An isoleucine in a surface loop is the most distinctive residue of this site on a SHOCT domain-containing protein from Clostridium. It sits beside a second isoleucine, and the starting nanobody meets both its side chain and its backbone. The binding effects and structures described here are computed estimates that only experiments could confirm.

Target: MEEIQLQGTLGKTVTVVGNCIKIKPSRNSNNIKTILISNIVQVSIKKPSIIQGGFIHFQTITGNNANEGILGLNDVNKVISDPNAIIFNSKEKYKTALEIKEYIENYTSKIIGSDENNLSVADELIKFKKLLDEGIINQEEFEKQKSKLLK

Starting nanobody: QVQLQESGGGLVQAGGSLRLSCAASEHISDDYASGWFRQAPGKEREFVAAIGWDDDERYYADSVKGRFTISRDNAKRTQYLQMSSLKPEDTAVYYCAAQHDGREFTRPENIDYWGQGTQVTVSS

Structure prediction before any mutation:
């Protein structure tokens, strides 16, 4: 099983393993937090600068323990104590953070896209069937759209 | 735990040069930002220079830009502040500083480790 690991400041790490992430809060901690990727609603990244570190933050369905909402996610001072944030200080670690974000968003996009695609296709077919029944489109036009949607 | 020790301070004539050194008790890794602050009598401690976690990146206070150069020798666990074209207003106690949690380095309250300071006096 392939893993993507980001080692942040203060010995804090995040590891992506299959369908979850595992956050180790410090180098010597046995209290590893596991978050299902399906419970992550947003991944935010700040690029490190020469005088301030960057971070990756995982917003979950249940929200953050220390910070909720939109404000403060640009500011390392506000996320440093957040259990769902990993602070990092190098260009190489920034690249790793981007890989983690991409992995999670592709995983989430497949889940959301599959569910949304199924619901959206059904809704679209109902709309096209209504248009057919009302005489706005003909059967040939309906079958064309049906085939396109069910592909 | 990082312990920092400055050296190289002293008395110098205006227009002269000094090189400050800061030795660290442990290897300064890519998890540490480091740099220099100074404090003149009766003034607050102020940022002078920082060297970023990537060795290519350096940042200077406007008052010293072009005159001071920060550098690092990782093999010796030492950073340096080369001060040139010194002015009487550069007179201060200079402190080596390091931080490991990514907060903004230019703010003294965000610094985790301070040296004990070295006096620089620039006479006119």
């Amino acid at each position: 099983m392939e893993e993507i690991q980001l080692q942040g400041t203060l010995g804090k790490t995040v590891t992506v393993v299959g369908n979850c992430i595992k956050i180790k809060p410090s180098r010597n901690s046995n209290n590893i937090k596991t978050i299902l990727i399906s419970n992550i609603v947003q991944v935010s990244i700040k690029k490190p600068s020469i005088i301030q570190g960057g971070f990756i933050h995982f917003q979950t369905i249940t929200g953050n323990n220390a910070n909720e909402g939109i404000l403060g996610l640009n500011d390392v001072n506000k996320v440093i104590s957040d259990p769902n944030a990993i602070i990092f200080n190098s260009k190489e670690k920034y690249k790793t953070a981007l890989e983690i974000k991409e992995y999670i968003e592709n995983y989430t996009s497949k889940i959301i896209g599959s569910d949304e695609n199924n619901l959206s296709v059904a809704d679209e077919l109902i709309k096209f069937k209504k248009l057919l029944d009302e005489g706005i489109i003909n059967q040939e036009e309906f079958e064309k759209q049906k085939s396109k949607l069910l592909k | 735990q990082v312990q920092l020790q400055e050296s190289g301070g002293g008395l110098v004539q205006a227009g002269g040069s000094l090189r400050l050194s800061c030795a660290a008790s442990e290897h300064i890794s890519d998890d540490y930002a480091s740099g220099w602050f100074r404090q003149a009598p009766g003034k607050e401690r102020e940022f002078v220079a920082a060297i970023g976690w990537d060795d290519d990146e350096r940042y200077y206070a406007d008052s010293v830009k072009g005159r001071f150069t920060i550098s690092r020798d990782n093999a010796k666990r030492t950073q340096y502040l080369q001060m040139s074209s010194l002015k009487p207003e550069d007179t201060a106690v200079y402190y080596c500083a390091a931080q490991h949690d990514g907060r903004e380095f230019t703010r003294p309250e965000n610094i985790d480790y301070w040296g004990q300071g070295t006096q620089v006096t620039v006479s006119s």

Numbering is sequential along each chain, not an antibody scheme. The isoleucine is target I51, and the binder's CDR3 packs against it with F105 and T106. Backbone hydrogen bonds join binder F105 to target I51 and binder G102 to target G53. In CDR2, binder Y59 covers target I50 and I51, while in CDR1, binder D31 reaches target N89 and K93. Each step edits the template, meaning the best design so far.

Carrying G102T, the binder is probably weaker than the template, here the starting design. The CDR3 glycine bonds backbone to backbone with target G53, whereas the threonine variant cannot be placed on the target with confidence. A branched side chain may hinder so close an approach of the two main chains. The edit is dropped.

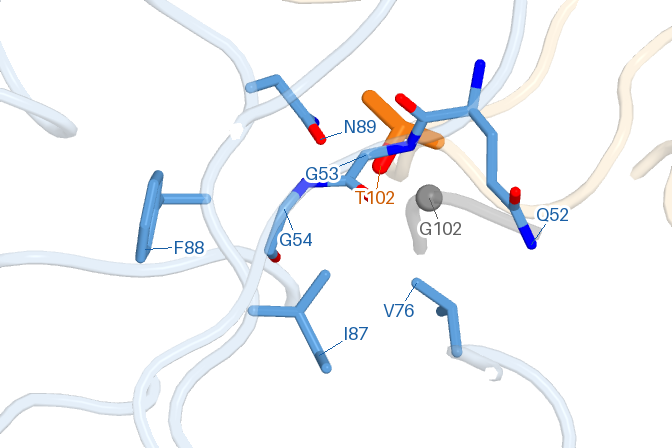
G102T laid onto the template's pose near target Q52, G53 and N89, with the old side chain gray, the new one orange and target residues blue. Here and below, any dashes link polar atoms that lie close in one sampled model; some don't hold up in repeat predictions, and the text doesn't count them.

Introducing D101G into CDR3 greatly raises the predicted affinity. The aspartate lies against target L10 and I80, greasy company for a carboxylate, while the glycine only grazes target I87 and N89. Meanwhile binder D30 gains a backbone hydrogen bond to target N89, and both packs against and hydrogen-bonds to target S90. I infer that removing an awkwardly placed charge lets the loops settle more closely. This becomes the template.

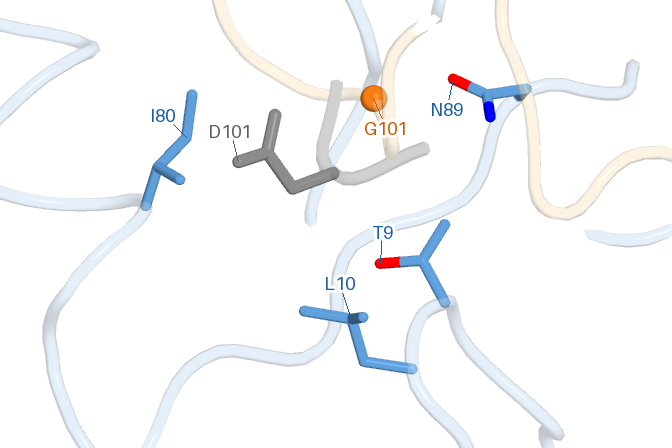
D101G with target T9, L10, I80 and N89.

Once D54Y/E104V is made, the modelled interaction is severely undermined. In the template, D54 of CDR2 rests on target S90 and K91 and hydrogen-bonds to the K91 backbone, while E104 of CDR3 just brushes target I51 and Q52. The variant has no reliable pose. D54 has more to lose, but this pair alone cannot assign the blame, and neither edit is kept.

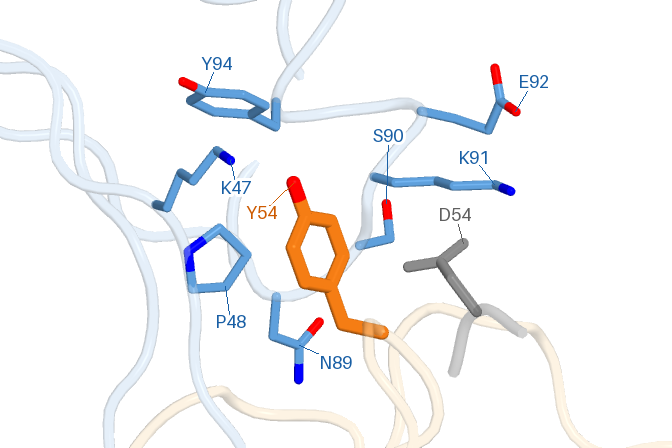
D54Y near target N89, S90 and K91.

With D54Y alone, the binder is again probably far weaker than the template, and its placement is again uncertain. The tyrosine is therefore enough to do the damage, whatever E104V contributes. A short, acidic side chain suits a backbone hydrogen bond next to a lysine, and a bulky ring presumably cannot reproduce that geometry. D54 stays.

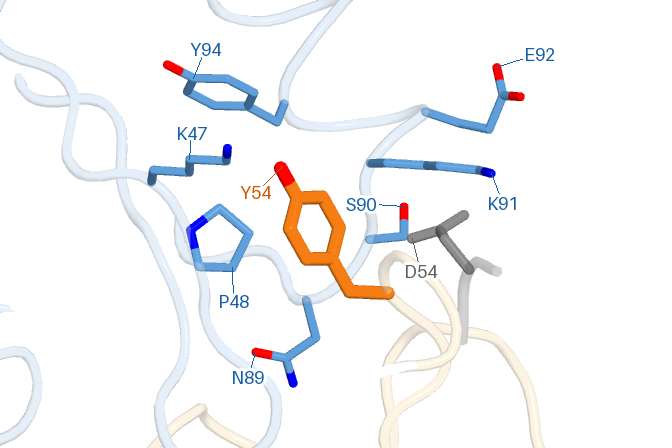
D54Y beside target S90, K91 and E92.

Introducing G52S/E57D into CDR2 lowers the expected affinity. Binder position 52 barely reaches target I50 as either glycine or serine, and the aspartate at 57 keeps the glutamate's packing on target I50 and its salt bridge with target K91. The visible loss is elsewhere, as binder D54 stops packing on K91. Either edit could have nudged the loop, and both are discarded.

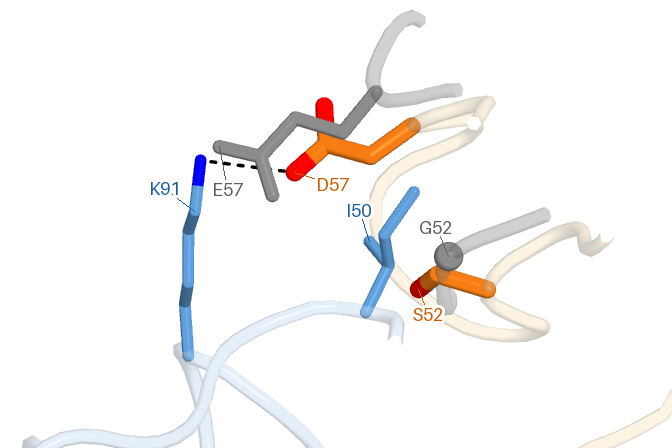
G52S and E57D with target I50 and K91.

Once I28L/R58G is made, the computed interaction is strengthened. Binder position 28 in CDR1 has no lasting target contact before or after, and position 58 in CDR2 stays at the fringe of target I50. Binder D31 gains packing on target T9, while binder E57 loses its packing on I50. The benefit may come indirectly, through loop shape, and cannot be credited to either edit alone. Both enter the template.

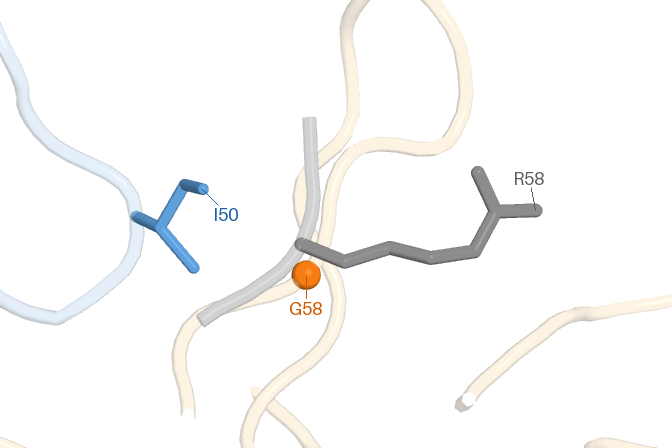
R58G near target I50.

Carrying D31N/G52D, the binder probably holds the target less tightly. Binder D31 packs on target T9, forms salt bridges with target R27 and K93, and hydrogen-bonds through its backbone to target N89. Asparagine, similar in size but neutral, only skims this patch. The new D52 packs on target I50 and binder D54 gains packing on target S90, evidently without compensating. The lost charge is the likelier cause, though it is not isolated. The template stands.

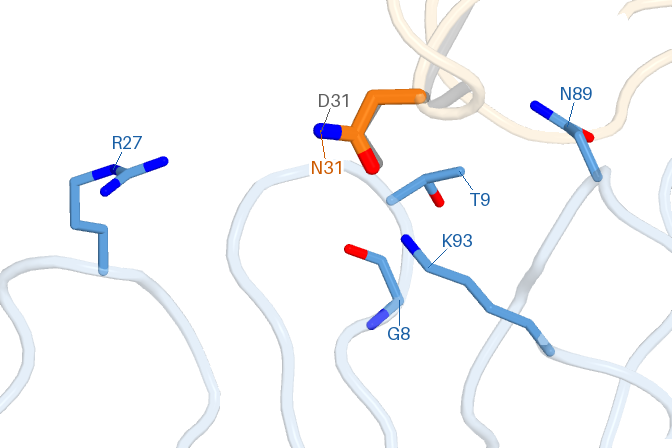
D31N among target T9, R27, N89 and K93.

Introducing I51P/F105Y sharply lowers the predicted affinity. Tyrosine at binder 105 keeps the phenylalanine's packing and backbone bond with target I51, and the binder's own position 51 still hardly touches target I50. Farther off, binder W53 now meets target K47 and P48, and binder D31 loses its packing on target T9 and its bond to N89. Proline may distort the base of CDR2 and shift the binder, although the tyrosine cannot be cleared. Neither is kept.

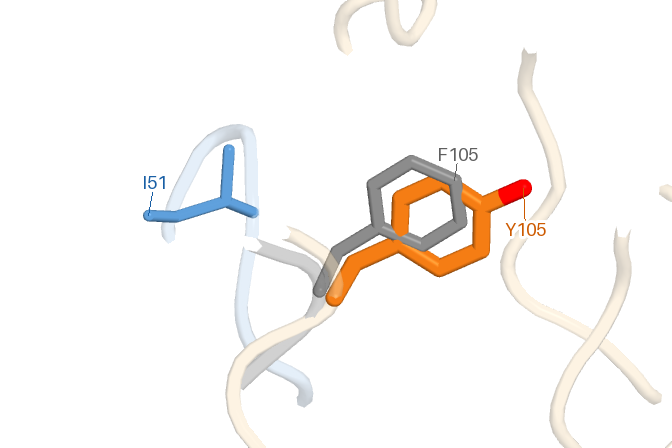
F105Y against target I51.

Once Y59M/F105D is made, the predicted interaction is badly undermined, and no trustworthy pose remains. Binder Y59 covers target I50 and I51, and binder F105 both packs on and bonds to I51. The pair strips these aromatic rings from the hydrophobic patch and brings a carboxylate to it. I suspect the aspartate most, but the effects cannot be separated, and both edits are dropped.

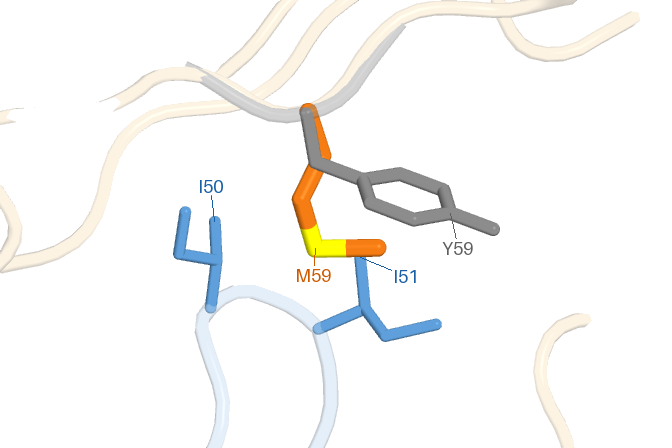
Y59M laid onto the template's pose beside target I50 and I51.

With Y59W/G102Y, the binder is probably much weaker than the template. Tryptophan at 59 still covers target I50 and I51. Tyrosine at 102 hydrogen-bonds to target K46 and packs widely, including on target F55, V76, I80 and I87, and binder E104 now packs on target I51. However, the backbone bond to target G53 is gone, as is binder D31's to target N89. Extra packing seems a poor trade for those bonds, and the template is unchanged.

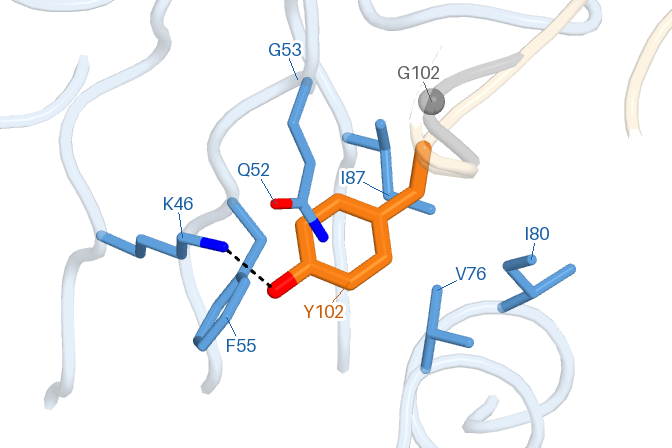
G102Y among target K46, G53, F55, V76, I80 and I87.

Introducing G58M into CDR2 reduces the modelled affinity. Like the glycine, methionine makes only glancing contact with target I50. Binder E57 regains its packing on I50 and binder D31 loses target T9, reversing the shifts seen with I28L/R58G. With arginine and methionine both giving this arrangement, glycine may help by letting the loop sit differently. G58 is retained.

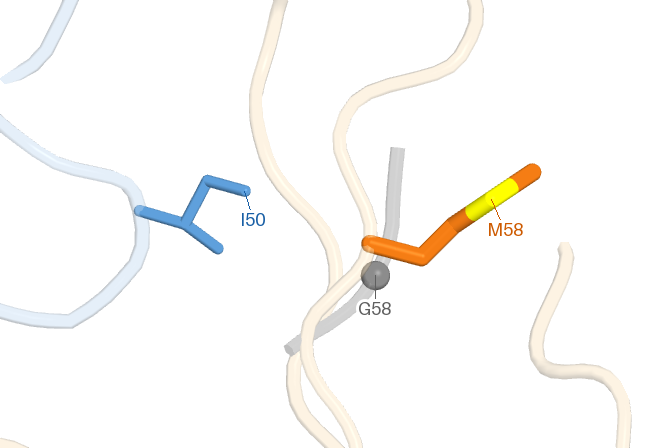
G58M near target I50.

Once D31H/A50I is made, the interaction is expected to weaken greatly. Histidine at binder 31 gives up the salt bridges with target R27 and K93 and the backbone bond to N89, and binder D30 loses its hold on target S90. Isoleucine at binder 50 does pack on target I50 and I51, which the alanine scarcely reaches, and binder W53 and D54 add contacts. CDR2 appears to gain at a greater cost to CDR1, and the pair is set aside.

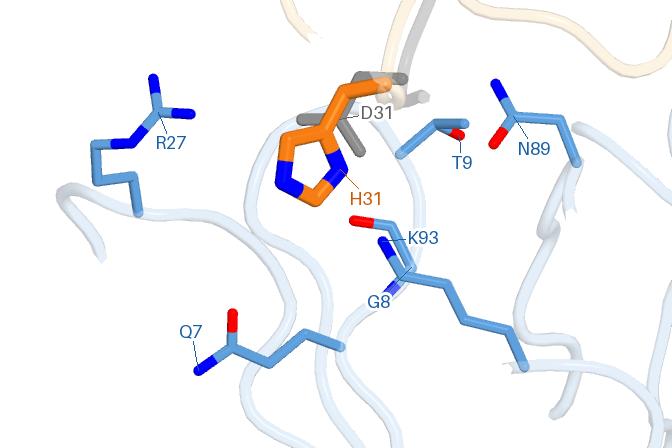
D31H with target T9, R27, N89 and K93.

Carrying I51L/Y59R, the binder is probably about as strong as the template. Leucine at binder 51 stays marginal to target I50, and arginine at 59 packs on target I50 and I51 as the tyrosine does. Its long aliphatic stem can plausibly stand in for the ring. With no clear gain, the template keeps its own residues.

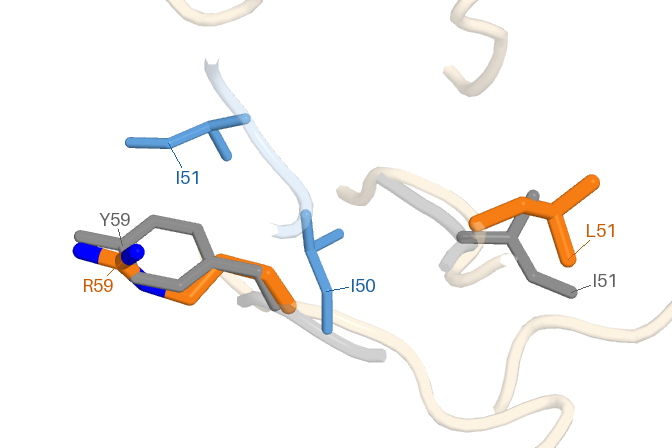
I51L and Y59R with target I50 and I51.

Introducing G102R/T106I into CDR3 cuts the predicted affinity steeply and leaves the binder without a convincing pose. In the template, G102 supplies the backbone bond to target G53, and T106 packs on target I51. Isoleucine looks chemically reasonable there, so the other replacements of G102 make arginine the stronger suspect, without proving it. Both are dropped.

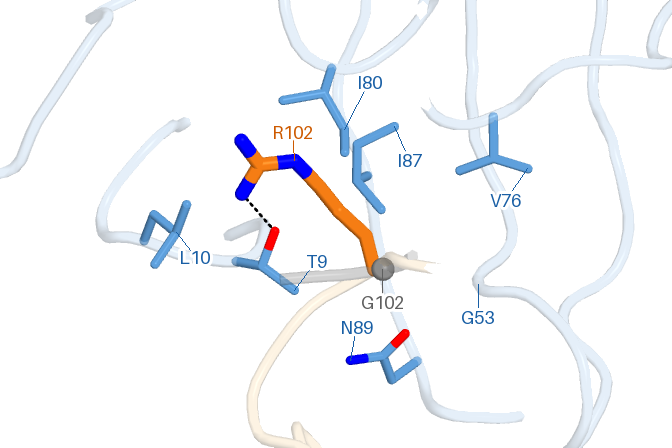
G102R near target L10, G53, I80 and I87.

Once W53H/H100R is made, the modelled interaction is strengthened. In CDR2, histidine packs on target N89, which the tryptophan by now only brushes. In CDR3, arginine keeps the old histidine's packing on target L10, despite bringing like charge close to target R27. Binder D31 gains a hydrogen bond to the L10 backbone, the backbone of binder G101 bonds to target T9, and binder E57 packs on target I50 again. The closer polar fit may explain the gain, which belongs to the pair. This becomes the template.

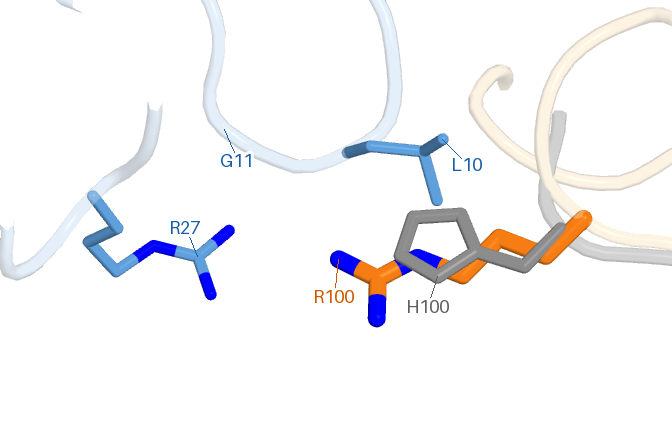
H100R with target L10, G11 and R27.

With A50W, the binder is probably far weaker than the template. The alanine lies just within reach of target I50 and I51, yet the tryptophan finds no steady target contact. Binder F105 picks up target I50, but binder E57 loses it, and the hydrogen bonds from binder D30 to target S90 and binder G101 to target T9 disappear. The large ring likely displaces the neighbouring loops, and the edit is not kept.

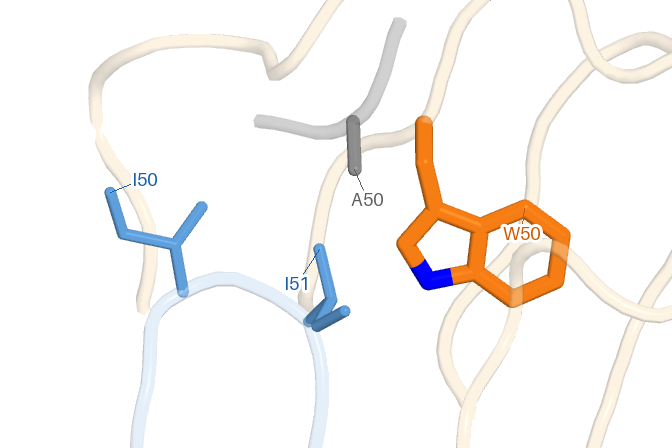
A50W near target I50 and I51.

The best design overall carries I28L/W53H/R58G/H100R/D101G. It is predicted to bind far better than the starting nanobody, with a confidently modelled interface.

Final nanobody: QVQLQESGGGLVQAGGSLRLSCAASEHLSDDYASGWFRQAPGKEREFVAAIGHDDDEGYYADSVKGRFTISRDNAKRTQYLQMSSLKPEDTAVYYCAAQRGGREFTRPENIDYWGQGTQVTVSS

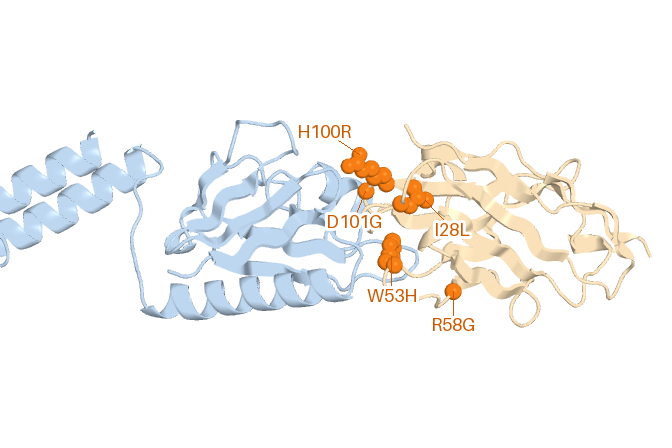
The whole final complex, with the target pale blue, the binder pale orange and side chains that differ from the start as orange spheres.

The predictions favor a binder that lays its CDR3 backbone along the target loop, bonding to I51 and G53, with glycine at binder 102 and, in place of aspartate, at 101. Target I50 and I51 want nonpolar cover, supplied by binder F105, T106 and Y59, although arginine appears tolerable at 59. The polar stretch from target N89 to K93 favors short acidic residues at binder 30, 31 and 54, with D31 also reaching target T9 and L10. Glycine is preferred at binder 58, and H53 and R100 are supported as a pair.

The same predictions argue against a side chain at binder 102 and bulk at 50 or 54. Less certainly, since these edits come in pairs, they disfavor removing the charge at binder 31, proline at 51 and aspartate at 105. Above all, they discourage added packing that costs the hydrogen bonds holding CDR1 and CDR3 to the target.